# A nanobody against cytochrome c from Hyphomicrobiales

The surface covered on this Hyphomicrobiales cytochrome c was a patch of helices and loops in which hydrophobic side chains and histidines lay between acidic stretches. The binder was a 113-residue nanobody (VHH). Every structure and binding outcome here is a computer prediction, and none was measured.

Target sequence: MSLLLAAGLVSASSASAQTQKEEHEEQKVTLRAIMSHLGAEYLRLTNALLIDDFKALQESAKAIEGHPLPDEIIAAIKDKLGKSFHGFERVDEESHRAAADLARRAAAKDIVGAAKAFGSLAQGCVSCHKQFRATLRPLSD

Starting nanobody: DVQLVESGGGLVQPGGSLRLSCAASESISGIKLLAWYRQGPGEQRELVAVIWASGSALYADSVKGRFTISRDNAKNMVYLLMSNLRPEDTAVYYCNRNGKKPWGQGTQVTVSS

Residues are numbered sequentially along each chain, without an antibody numbering scheme. Each candidate was made from the working design, the best so far, and compared with it. The starting nanobody had no reliable pose on the target, so its contacts were unknown.

## The CDR loops

The first candidate carried W52Y, replacing a CDR2 tryptophan with a smaller aromatic residue. It was predicted to bind worse. Its placement was also uncertain, leaving no contacts to explain the drop.

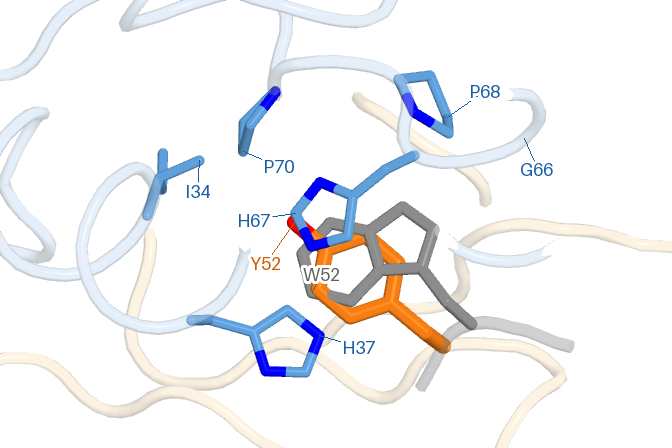
W52Y near target I34, H37, H67 and P68, with the old side chain in gray, the new one in orange and target residues in blue. These views use one predicted model apiece and draw its polar contacts as dashes; the text goes by what most predictions agree on, which may be fewer bonds.

A57Q put a longer, polar side chain in place of a CDR2 alanine. The modelled interaction got weaker, and no dependable pose emerged to show why.

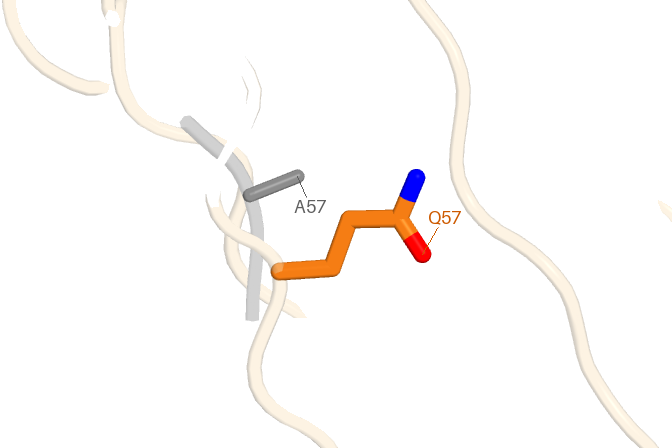
A57Q, with no target residue close enough to be drawn.

A57Y tried a large aromatic ring at the same position. This candidate ranked worse and remained without a settled pose. Neither enlargement had helped, although the cause could not be traced.

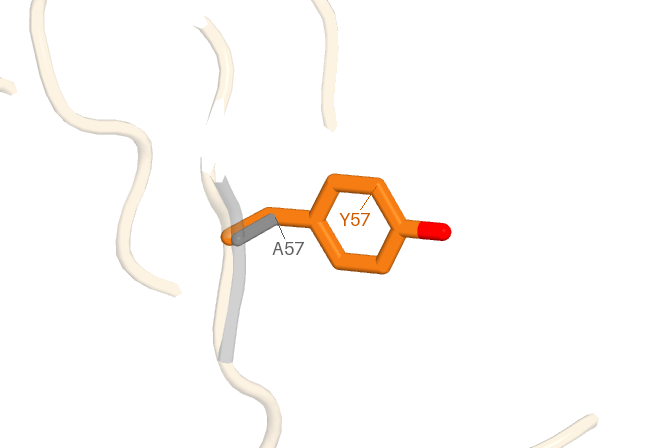
A57Y, with no target residue within drawing range.

The next candidate paired W52V, which removed the CDR2 ring, with G99N, which gave a CDR3 glycine a polar side chain. Predicted binding was weaker. The pose was unresolved, and the two effects could not be separated.

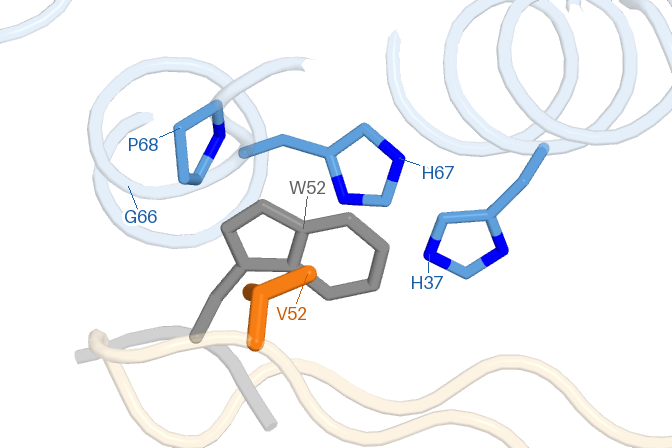
W52V beside target H37, G66, H67 and P68.

S54V exchanged a CDR2 hydroxyl for a branched hydrophobic group. The candidate ranked worse, with no trustworthy contacts to interpret.

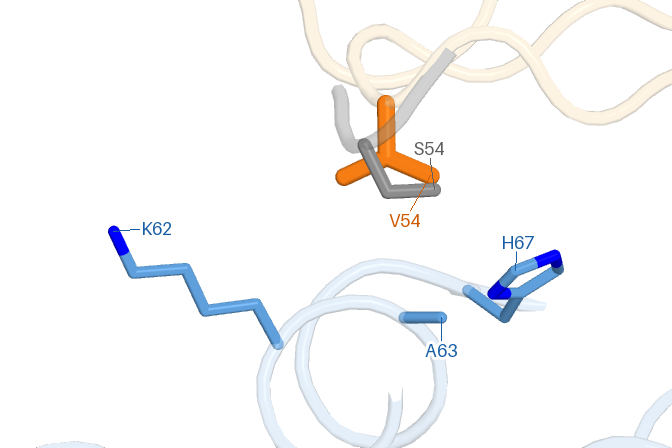
S54V with target K62, A63 and H67.

S56A removed another CDR2 hydroxyl, while G99P constrained the CDR3 backbone. The pair was predicted to bind worse. The binder's position stayed uncertain, and either mutation could have been responsible.

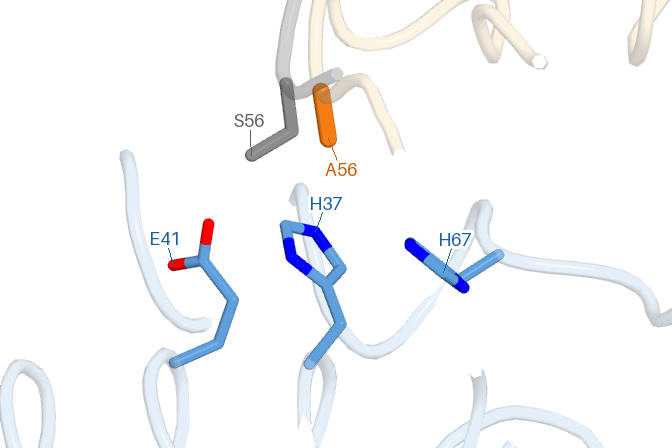
S56A near target H37, E41 and H67.

L33A in CDR1 and K100S in CDR3 shortened two side chains, the latter also removing a positive charge. Together they weakened the modelled interaction, again without a reliable pose to suggest a reason.

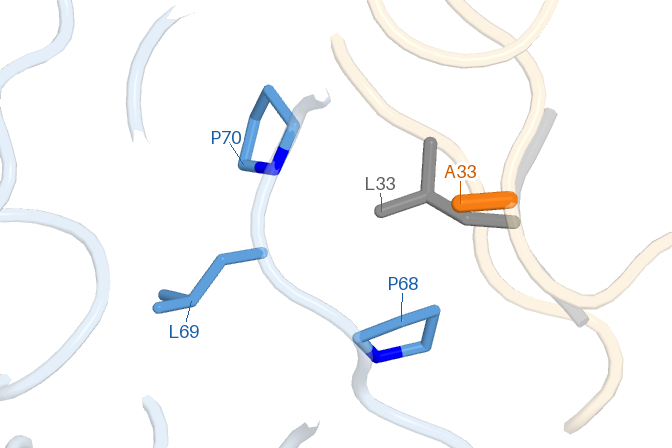
L33A alongside target P68, L69 and P70.

W52F kept an aromatic ring in CDR2 but gave up tryptophan's larger face and its NH group. Predicted binding was weaker and the placement remained doubtful. As with tyrosine, aromatic character alone seemed insufficient.

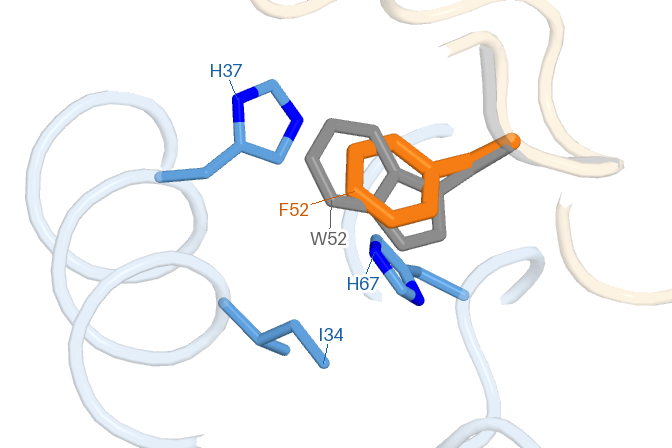
W52F with target I34, H37 and H67, the old binder laid onto the new pose.

W52R substituted a flexible, positively charged side chain for the same tryptophan. It ranked worse and yielded no credible contacts. The starting sequence was still the working design.

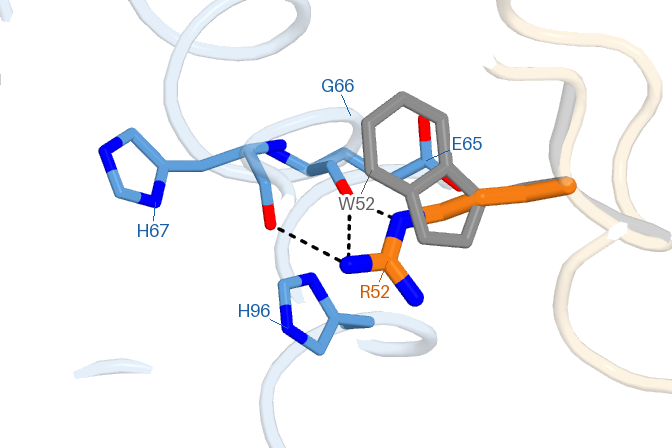
W52R with target E65, G66, H67 and H96, the old binder superimposed on the new pose.

## The end of CDR2

L58V shortened a CDR2 leucine, whose contacts were unknown, by one carbon. The candidate was predicted to bind better and became the working design. It had a well-defined pose, with V58 resting against A33, I34 and H37 on a target helix. Valine branches close to the backbone and favors extended strands, so it may have offered a compact, steady hydrophobic surface to that helix.

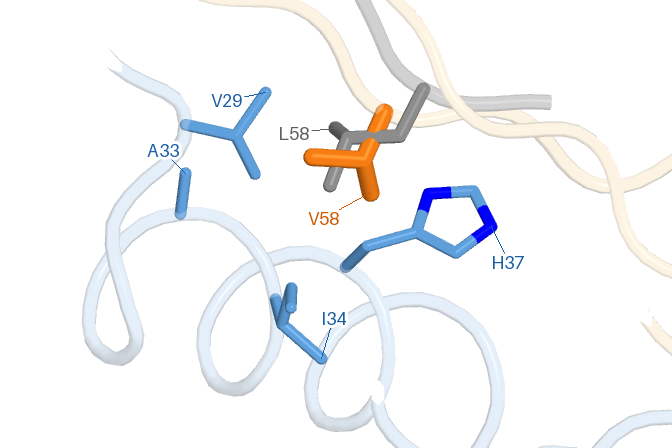
L58V with target V29, A33, I34 and H37.

Y59E replaced the neighboring CDR2 tyrosine, which only grazed target V29 and A33, with a glutamate. The modelled interaction got much stronger, and the mutation was kept alongside L58V. E59 itself merely brushed V29, and the gains appeared elsewhere. Binder R38 hydrogen-bonded to target Q27, binder S62 to the backbone of target E26, and the backbone of binder L47 to that of target V29. Removing the bulky ring may have let this target loop settle against the framework, though the glutamate's own contacts did not explain the gain.

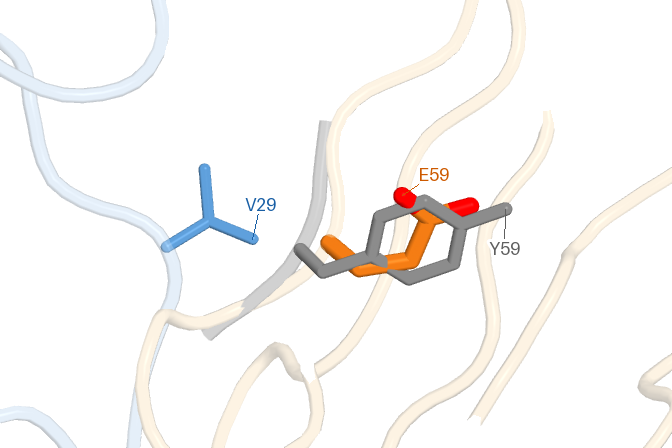
Y59E beside target V29.

A57E added an acidic side chain where the binder's alanine made only slight contact with target H37. Predicted binding was far weaker, so A57 stayed. The glutamate made little more contact than alanine had, but the interface rearranged. Binder K32 gained a salt bridge with target E65, and binder S56 packed against target H37 and hydrogen-bonded to E41. Meanwhile, binder R38 and S62 lost their bonds to target Q27 and E26, and binder L47 left target E72. The new contacts apparently did not compensate. Together with the glutamine and tyrosine results, this suggested that position 57 suited a small residue.

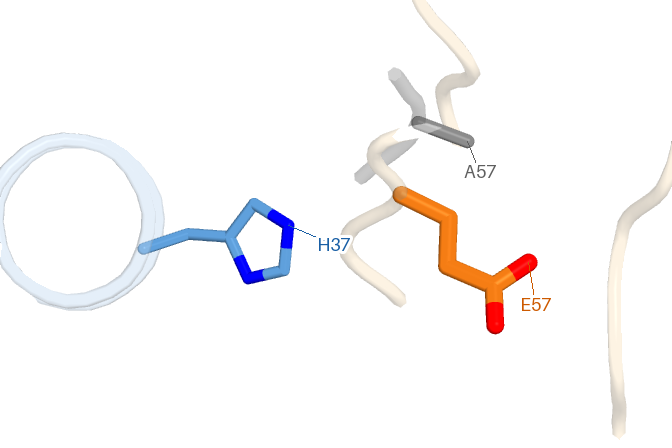
A57E next to target H37.

## Around the target's H67–E72 stretch

One candidate combined L33Y in CDR1 with W52Q in CDR2. L33 had packed against target P70, while W52 had lain against target I34, H67 and P68 and hydrogen-bonded to the P68 backbone. The candidate ranked far worse and was dropped. It no longer had a reliable pose. Glutamine can donate a hydrogen bond but lacks tryptophan's broad ring, and losing that combination could account for every setback involving position 52. Tyrosine might also have crowded P70, however, so neither mutation could be singled out.

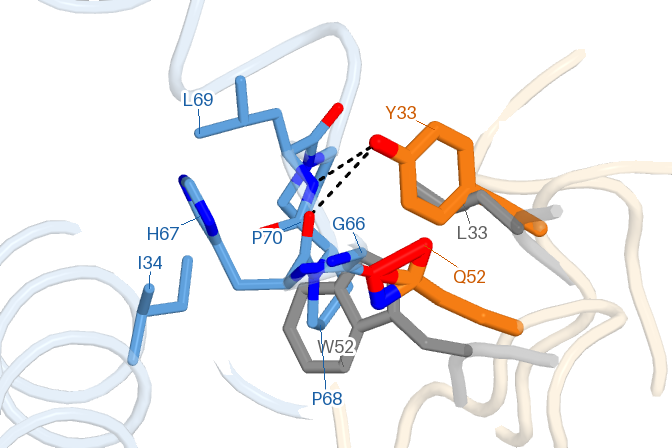
W52Q and L33Y with target I34, G66, H67, P68, L69 and P70.

S56G in CDR2 and N98G in CDR3 removed two polar side chains. S56 had hydrogen-bonded to target H37, and N98 had packed against target P70 and D71, bonding to both the side chain and backbone of D71. The pair was predicted to bind better, and both mutations joined the working design. G56 kept only a light touch on H37, while G98 made a backbone-to-backbone hydrogen bond with D71. Binder L33 gained packing against target L69, and framework Y37 packed against and hydrogen-bonded to target E72, which binder L47 no longer contacted. The glycines may have allowed a closer fit along this stretch, but their separate contributions were unknown.

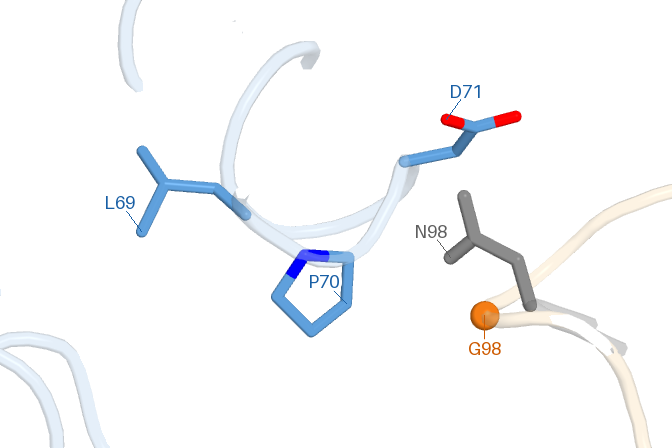
N98G with target L69, P70 and D71.

G99R placed a positive charge in CDR3, where the glycine had only skimmed target D71 and E72. The modelled interaction got weaker, and G99 was retained. R99 packed against E72 without forming a salt bridge, while binder L33 lost its packing on target L69 and binder K100 its packing on D71. A side chain here may have disturbed the loop's shape. That would also fit the earlier asparagine and proline candidates, although each carried a second mutation.

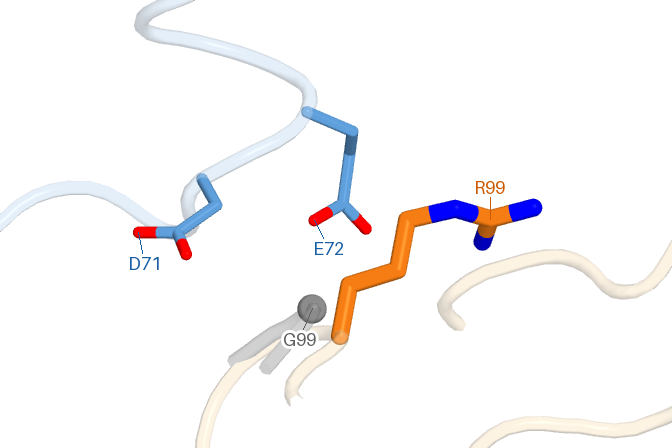
G99R near target D71 and E72.

## The assembled interface

The best design carried S56G, L58V, Y59E and N98G. It ranked far better than the starting nanobody, and its predicted interface was confidently placed.

Final nanobody: DVQLVESGGGLVQPGGSLRLSCAASESISGIKLLAWYRQGPGEQRELVAVIWASGGAVEADSVKGRFTISRDNAKNMVYLLMSNLRPEDTAVYYCNRGGKKPWGQGTQVTVSS

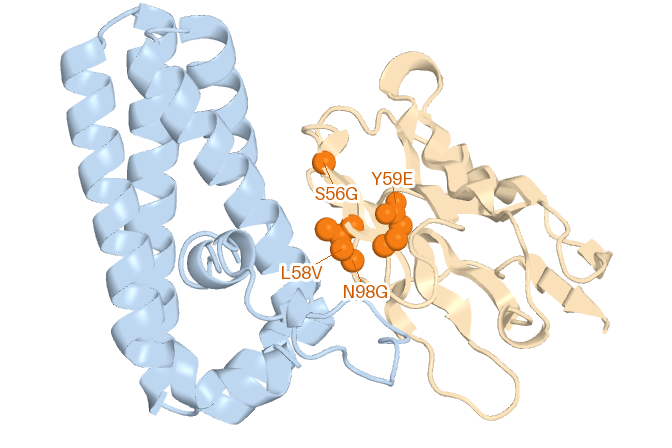
The whole final complex, with the target in pale blue, the binder in pale orange and side chains that differ from the start as orange spheres.

## What the target wanted from a binder

At the center, the predictions favored a broad aromatic ring flanked by compact hydrophobic side chains. Binder W52 covered target I34, H37, H67 and P68 and hydrogen-bonded to the P68 backbone. Binder V58 met target V29, A33 and H37, and binder L33 lay along target P68, L69 and P70. Binder K32 and S54 added packing on target P68 and A63, respectively.

At the target's E25–V29 loop, they favored backbone pairing with the framework. Binder L47 paired with target V29, and binder D61 and S62 with target E26. Binder S62 also bonded to target Q27, binder A60 packed on target K28 and V29, and binder R86 formed a salt bridge with target E25. Glutamate was preferred to tyrosine at binder position 59, probably for an indirect reason.

At target D71 and E72, the favored arrangement was a backbone bond from G98 and a salt bridge from K100 to D71, with a hydrogen bond from Y37 to E72. Glycines at binder positions 56 and 98 were supported only as a pair.

The predictions argued against replacing W52, enlarging A57, putting valine at position 54 or giving G99 a side chain, even a positive one beside acidic target residues. Changes to L33 and K100 appeared only in losing pairs, so the case for keeping them rested mainly on their modelled contacts.